User: An aspartate on a loop of the Rothia UPF0102 protein DIS77_09290 is ringed by side chains from my nanobody design.

Target: MSRTLTDTTPTQVGRWGEDIALTILRCNSYAMLERNWRPHTEPGSEPIRGEIDLVMIDPEMNLVFVEVKTRSSELFGHPLEAISRDKSRKLRALAYAWSRSHDTQDYRSMRIDAVSICGKPQHFTFEHLTGVA

Nanobody: QVQLVESGGGVVQPGRSLRLSCAASGFELIDAISGWYRQAPGKQRELVASILGFTGITNYADSVKGRFTISRDNSKNTMYLQMNSLKPEDTAVYYCATRLFYVGDEPHKRHWGQGTQVTVSS

Backbone model:
């Protein structure tokens, strides 16, 4: 039995999309501060669920929290849909948690961006929406 | 290892100038966001100015805009703070600080110098 072509684990799929997003953002003069960050659990409280995919600085010294969505859908070029109110609230909660854990005075402003990568590593579309939450 | 060494602090009269230096080692300033913070007795440490290493874009606290200038010399791996028109309210320990861009799987931390005292008094 050959294991050559279709044995891509979920971790491998998630990693390639984030790696591509990071590479393209770096080509646009973004720099990374943090990757896959999760809030610390306070004693006696429930943890905030979720993680920030990328924490970056843009070329204008803005702090940028990036949500990366990777899909292997056959619907290539599908545009980023508007982020739901629930997702927007979650992303803002995560960004605030990061900001409470880190000094953010260095940066001119903060925003949340979304990146959608759809397809395969050899053939994909890339969309970047700024200020989505 | 990352090290930051401040120098140039001292005692000066109001209206005078000082230039602080921060010599960096163990990393390149172009690969970081760096800056100056200050802490007066009984107060929290606050940003004075920051600079983005690869673009040179700067950011200033409102209280120092127009009086202070942050800069860097990449060939010397040194960051500077030119402080003009000094006021007694500028009296504090000044710290240089840096946060390296993520270059691997290790989380970035802010690194601090040991501080240099600036005293503005008659």
């Amino acid at each position: 039995m050959s294991r050559t072509l279709t044995d891509t684990t979920p971790t491998q799929v998630g990693r390639w999309g984030e790696d591509i997003a990071l590479t393209i953002l770096r080509c646009n003069s973004y720099a990374m501060l943090e990757r896959n960050w999760r809030p610390h659990t306070e004693p006696g409280s429930e943890p905030i669920r979720g993680e920030i995919d990328l924490v970056m600085i843009d070329p204008e010294m803005n702090l940028v929290f990036v949500e990366v969505k990777t899909r292997s859908s056959e619907l290539f070029g599908h545009p980023l849909e508007a982020i739901s109110r629930d997702k927007s609230r979650k992303l803002r909660a995560l960004a605030y948690a990061w900001s409470r854990s880190h000094d953010t005075q260095d940066y001119r402003s903060m925003r949340i961006d979304a990146v959608s990568i759809c397809g395969k590593p050899q053939h994909f579309t890339f969309e970047h929406l700024t200020g989505v939450a | 290892q990352v090290q930051l060494v401040e120098s140039g602090g001292g005692v000066v009269q109001p209206g005078r100038s000082l230039r602080l230096s921060c010599a960096a080692s163990g990393f390149e300033l172009i690969d970081a966001i760096s800056g100056w913070y200050r802490q007066a007795p009984g107060k929290q440490r606050e940003l004075v100015a920051s600079i983005l290493g690869f673009t040179g874009i700067t950011n200033y606290a409102d209280s120092v805009k127009g009086r202070f200038t942050i800069s860097r010399d990449n060939s010397k791996n040194t960051m500077y703070l030119q402080m003009n028109s000094l006021k007694p309210e500028d009296t504090a320990v000044y710290y240089c600080a840096t946060r390296l861009f993520y270059v691997g799987d290790e989380p970035h931390k802010r690194h601090w110098g040991q501080g240099t005292q600036v005293t503005v008094s008659s």

Reply: That is target Asp106, numbering each chain sequentially rather than by antibody convention. All structures and binding changes here are computed, with no measurement to confirm them.

User: Binder Phe101, in CDR3, rests against target Ala31 and Ile57. What's the outcome of aspartate in its place?

Reply: A large predicted reduction, with no reliable binding pose. A charge probably suits this hydrophobic patch poorly.

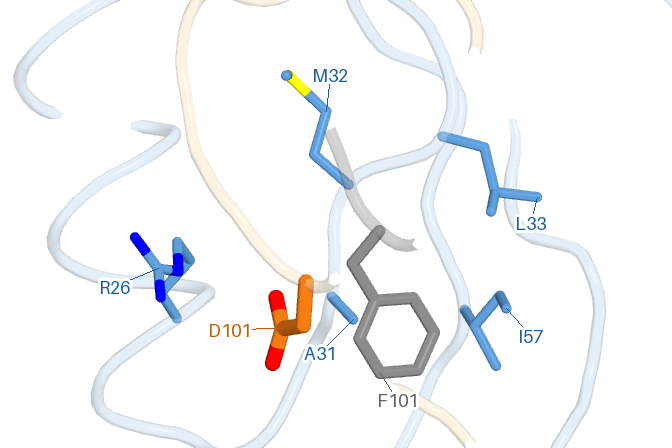
Aspartate (orange) in place of Phe101 (gray), with target Ala31, Leu33 and Ile57 (blue). Dashes in these pictures mark polar contacts in a single prediction; the description keeps to bonds found in a majority of the models.

User: Binder Tyr102 hydrogen-bonds to target Met32, backbone to backbone. Is alanine in its place likely to reinforce the interaction?

Reply: Yes, greatly, by prediction, and this mutant becomes the baseline. Ala102 keeps that bond and nestles against target Met32 and Leu33, while binder Pro107 meets target Glu34 and binder His108 pairs backbones with Leu33. Removing the ring may let CDR3 settle along this strand.

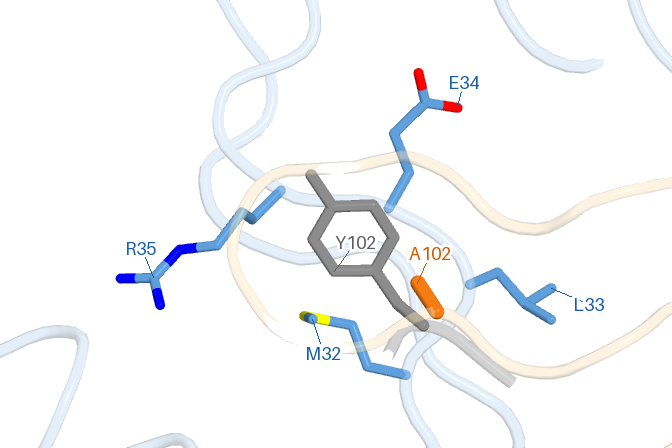
Alanine in place of Tyr102, with target Met32, Leu33 and Glu34.

User: CDR3's Arg99 touches target Leu33, hydrogen-bonds to Tyr107 and the Asp103 backbone, and salt-bridges Asp106. Comment on whether glutamine in its place favours binding.

Reply: It strongly disfavours predicted binding, leaving no dependable pose. Arginine's reach or charge may matter.

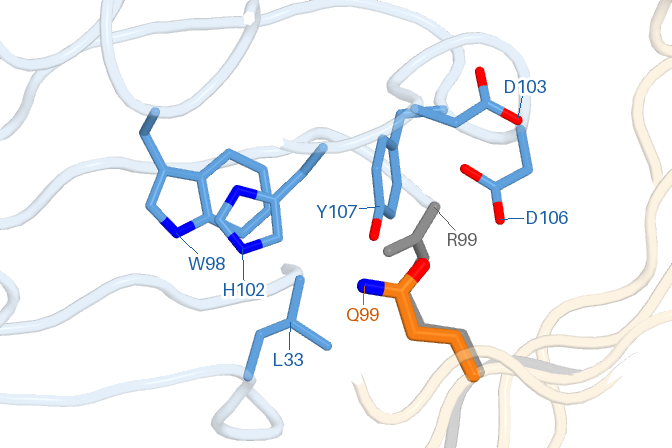
Glutamine in place of Arg99, overlaid on the baseline pose, with target Asp106 and Tyr107.

User: Do serine in place of Arg99 and valine in place of Phe101, which both touch target Leu33, bring stronger binding?

Reply: No, modelled binding weakens sharply, without a convincing pose. Both side chains shrink, but their effects cannot be separated.

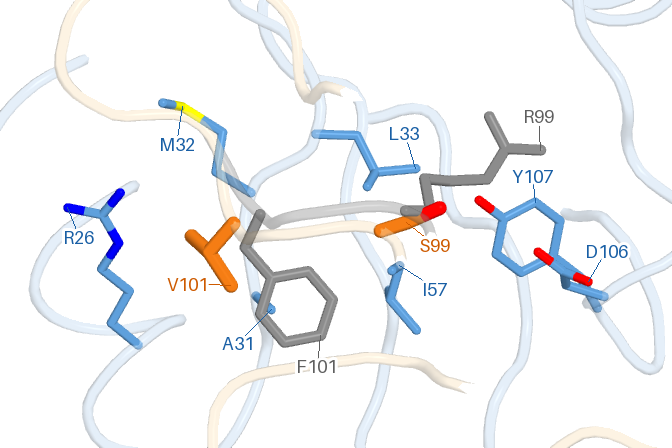
Serine and valine in place of Arg99 and Phe101, with target Leu33 and Ile57.

User: CDR2's Phe54 leans on target Ser29. Is binding enhanced by leucine in its place?

Reply: No, it is predicted to be essentially unaltered, so phenylalanine stays. Leucine only grazes Ser29, while binder Leu52 gains contact with target Ile57. The ring seems dispensable.

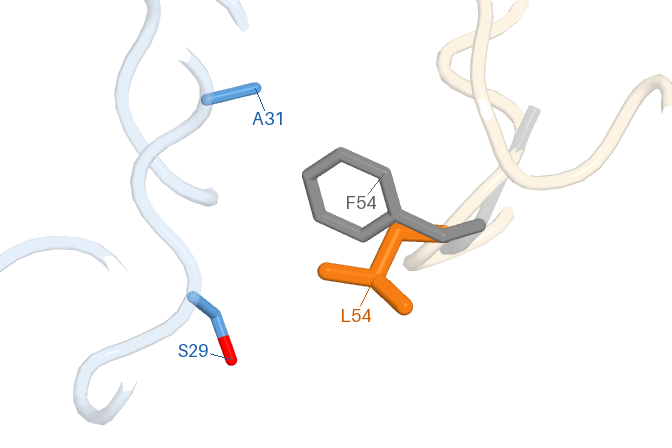
Leucine in place of Phe54, with target Ser29 and Ala31.

User: CDR2's Thr58 hydrogen-bonds through its backbone to target Arg108. What's the outcome of isoleucine in its place?

Reply: A predicted reduction. The bond persists, so the contacts don't explain it.

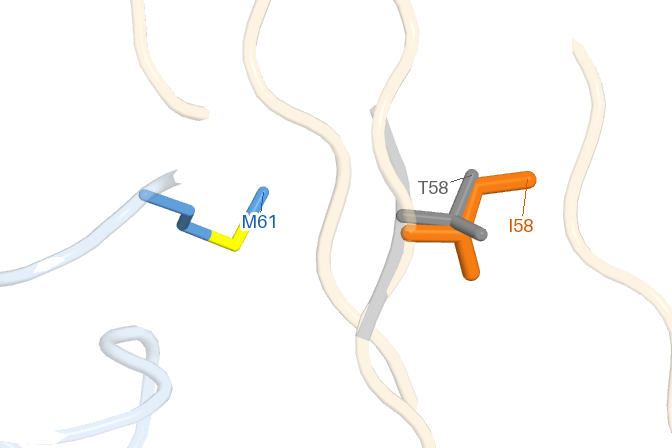
Isoleucine in place of Thr58, with target Met61.

User: Is glutamate in place of binder Arg99, the partner of target Asp106, likely to reinforce the interaction?

Reply: No, it is expected to undermine it badly, and no credible pose emerges. Nearby target aspartates may repel it, though neutral glutamine's failure suggests that losing arginine is enough.

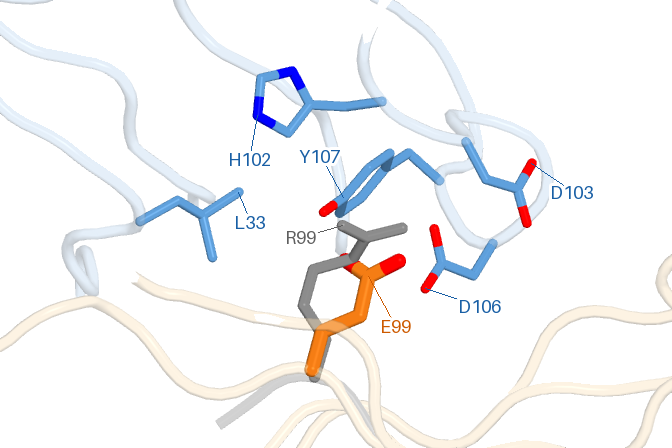
Glutamate in place of Arg99, overlaid on the baseline pose, with target Asp103 and Asp106.

User: CDR1's Glu28 has no lasting target contact, and CDR2's Ile57 brushes target Pro59, Glu60, Met61 and Arg108. Comment on serine and glycine, respectively, in their places.

Reply: Together they favour predicted binding, and both enter the baseline. Ser28 has no steady partner and Gly57 skims Met61. Binder Tyr37 and Asn59 gain hydrogen bonds to target Asp106, and binder Leu52 meets target Ile57, although Arg99 loses its polar links to target Asp103, Asp106 and Tyr107. CDR2 may sit better, but neither mutation can be credited alone.

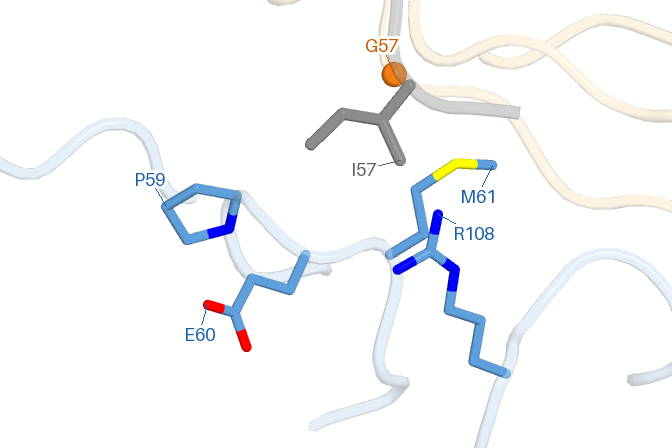
Glycine in place of binder Ile57, with target Pro59, Glu60, Met61 and Arg108.

User: Does tryptophan in place of that Gly57, beside target Met61, bring stronger binding than the baseline's?

Reply: No, computed binding weakens. The ring lies against target Glu60, Met61 and Arg108, but among other shifts, binder Asn59 loses its bond to Asp106. Bulk here may displace neighbours.

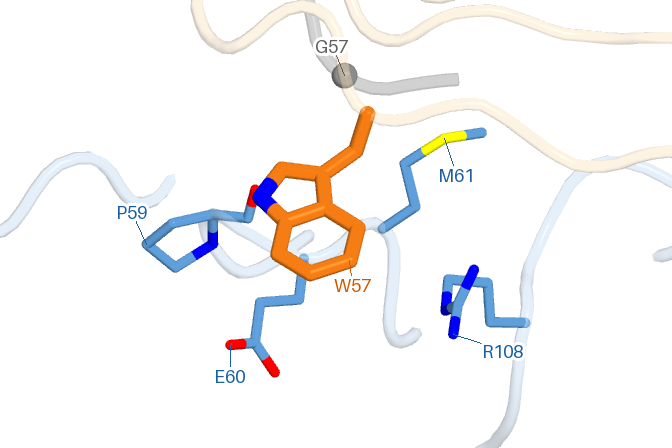
Tryptophan in place of Gly57, with target Glu60, Met61 and Arg108.

User: CDR3's Asp105 salt-bridges target Arg15 and Arg35. Is binding enhanced by glutamate in its place?

Reply: No, it is essentially unaltered in the prediction, and aspartate stays. Both bridges survive, with added packing against Arg35, so charge probably matters more than length.

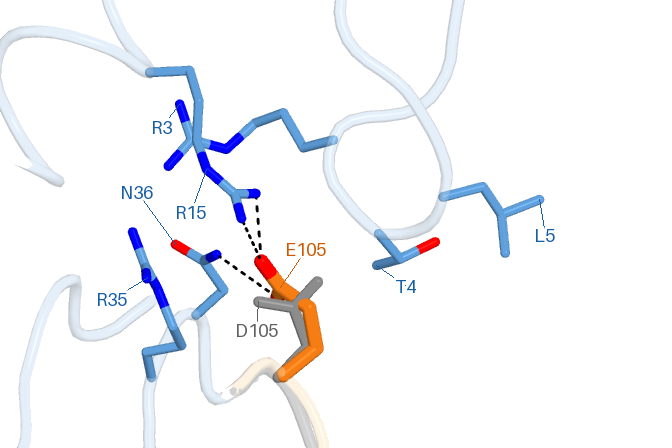
Glutamate in place of Asp105, with target Arg15 and Arg35.

User: CDR1's Ile33 sits against target Ile57, Asp106 and Tyr107. What's the outcome of threonine in its place?

Reply: A steep predicted reduction, with no trustworthy pose. A smaller, polar side chain probably fills this largely hydrophobic spot poorly.

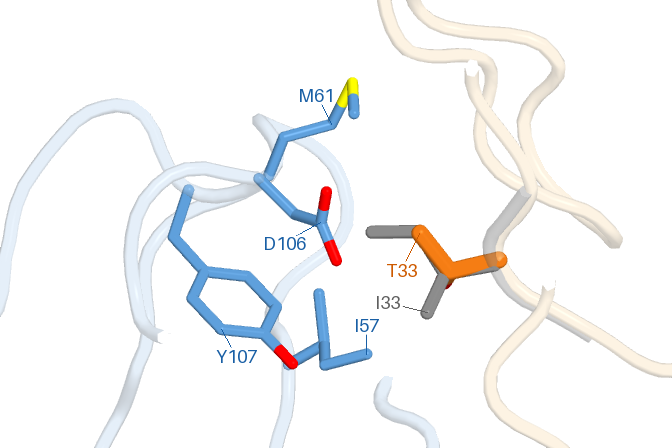
Threonine in place of Ile33, overlaid on the baseline pose, with target Ile57 and Tyr107.

User: Is tyrosine in place of binder Gly57, which skims target Met61, likely to reinforce the interaction?

Reply: No, it is predicted to undermine it. Tyrosine contacts target Glu60 and hydrogen-bonds to Arg108, but binder Tyr37 loses its bonds to target Asp103 and Asp106, and binder Ile33 leaves Tyr107. As with tryptophan, new contacts seem to cost better ones.

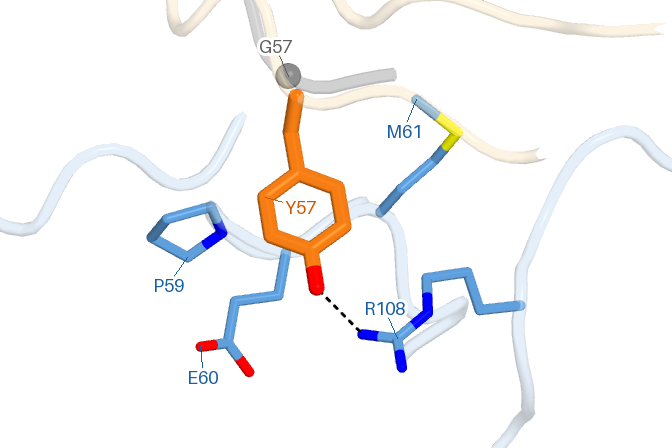
Tyrosine in place of Gly57, with target Glu60 and Arg108.

User: CDR2's Ser50 touches target Asp106 and hydrogen-bonds to its backbone. Comment on whether tyrosine in its place favours binding.

Reply: It heavily disfavours modelled binding, and the pose becomes uncertain. There is probably no room for a ring.

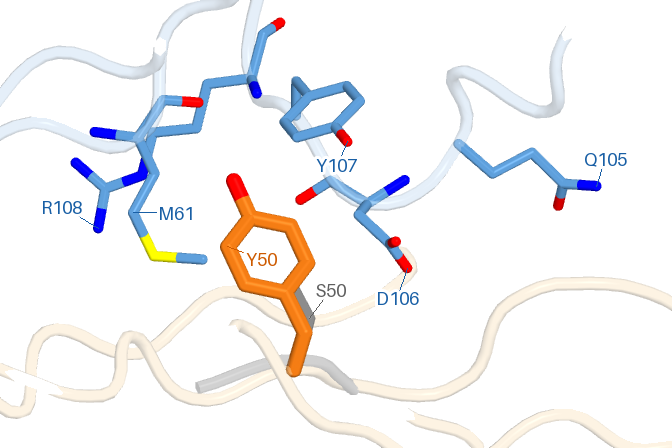
Tyrosine in place of Ser50, overlaid on the baseline pose, with target Asp106 and Tyr107.

User: CDR3's Val103 hydrogen-bonds through its backbone to target Arg26. Does threonine in its place bring stronger binding?

Reply: No, predicted binding about matches the baseline, which stands. Threonine only brushes target Arg26 and Met32, and binder Ala102 loses touch with Leu33, suggesting these contacts are minor.

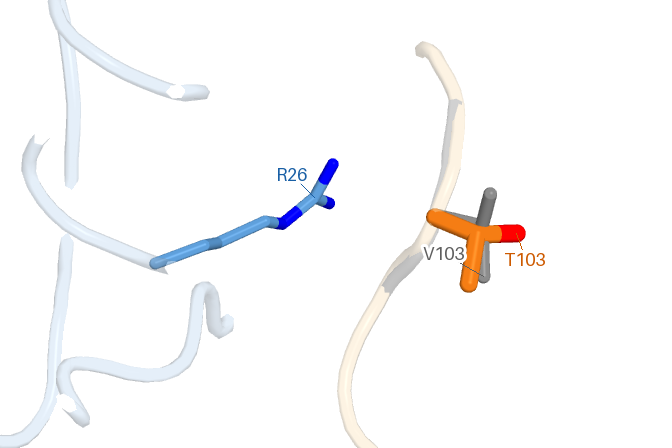
Threonine in place of Val103, with target Arg26.

User: CDR2's Asn59 touches target Met61 and Arg108 and bonds to the backbone of Asp106, which CDR3's Arg110 salt-bridges. Is binding enhanced by tyrosine in place of Asn59 plus tryptophan in place of Arg110?

Reply: No, it is predicted to be greatly diminished, with no reliable pose. Two partners of Asp106 become bulky rings, and either or both could be responsible.

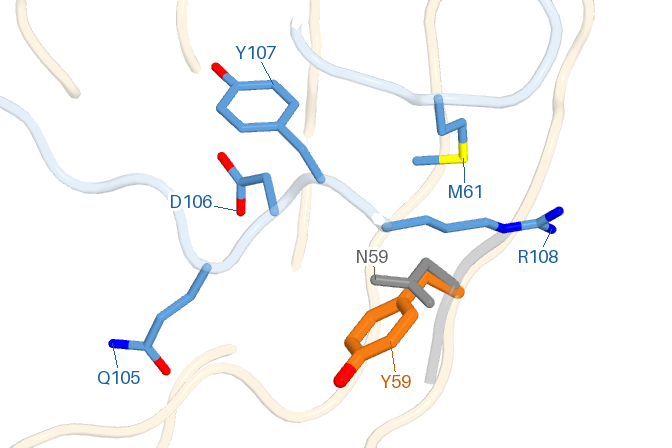
Tyrosine in place of Asn59, overlaid on the baseline pose, with target Asp106 and Arg108.

User: Binder Phe54 now lies against target Ser29, Tyr30 and Ala31. What's the outcome of asparagine in its place?

Reply: A predicted improvement, making this mutant the baseline. Asn54 hydrogen-bonds to the Ser29 backbone. Since leucine makes little difference, this loop may prefer a polar partner to a hydrophobic one.

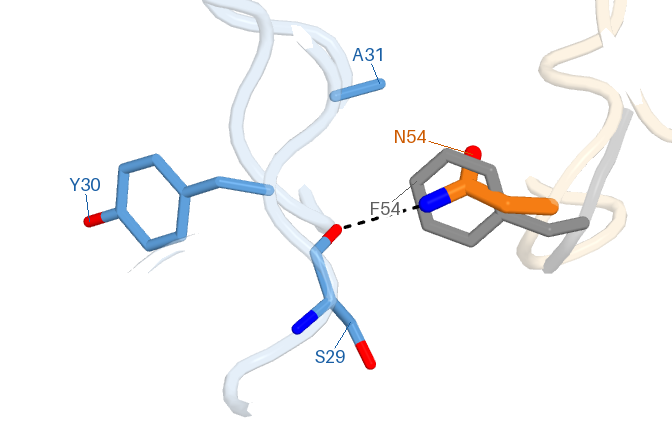
Asparagine in place of Phe54, with target Ser29, Tyr30 and Ala31.

User: Binder Ala102 touches target Met32 and pairs with its backbone. Is serine in its place likely to reinforce the interaction?

Reply: No, it is expected to leave it as is, so alanine stays. Serine loses the packing but keeps the backbone bond, so being small seems sufficient.

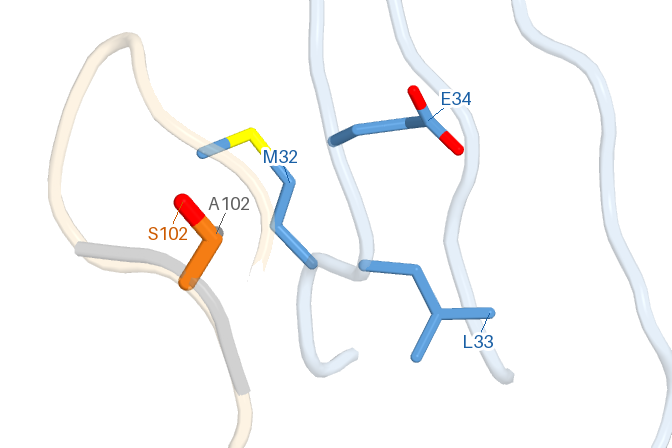
Serine in place of Ala102, with target Met32, Leu33 and Glu34.

User: Which design comes out best?

Reply: The one carrying Ser28, Asn54, Gly57 and Ala102. It is predicted to bind far better than the start, with a confidently modelled interface.

Sequence: QVQLVESGGGVVQPGRSLRLSCAASGFSLIDAISGWYRQAPGKQRELVASILGNTGGTNYADSVKGRFTISRDNSKNTMYLQMNSLKPEDTAVYYCATRLFAVGDEPHKRHWGQGTQVTVSS

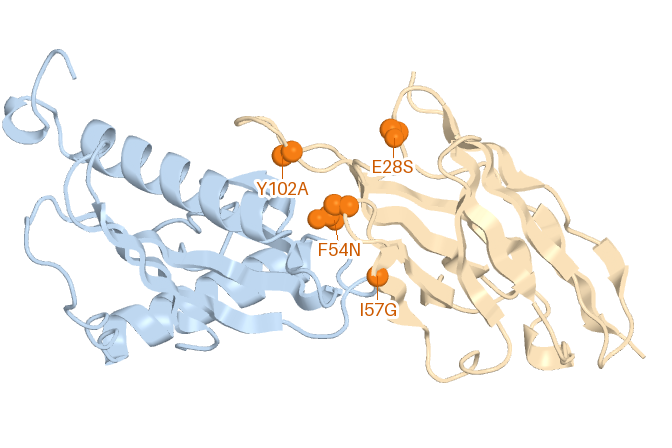
The final complex, with the target pale blue, the binder pale orange and the changed side chains as orange spheres.

User: What does this target want from a binder?

Reply: The predictions favour surrounding target Asp106 with polar partners: binder Tyr37, a small Ser50, Asn59 and a positive Arg110. On either side, binder Leu47 and Thr58 hold target Gln105 and Arg108 through backbone hydrogen bonds.

Against the target's hydrophobic strands, they favour nonpolar Ile33 and Phe101, arginine at binder position 99, and a small residue at 102 pairing backbones with target Met32. Elsewhere on the binder, asparagine suits 54, glycine suits 57, and either acidic residue serves at 105.

They argue against aromatic rings at binder positions 50, 57 and 102, acids at 99 and 101, threonine at 33 and isoleucine at 58.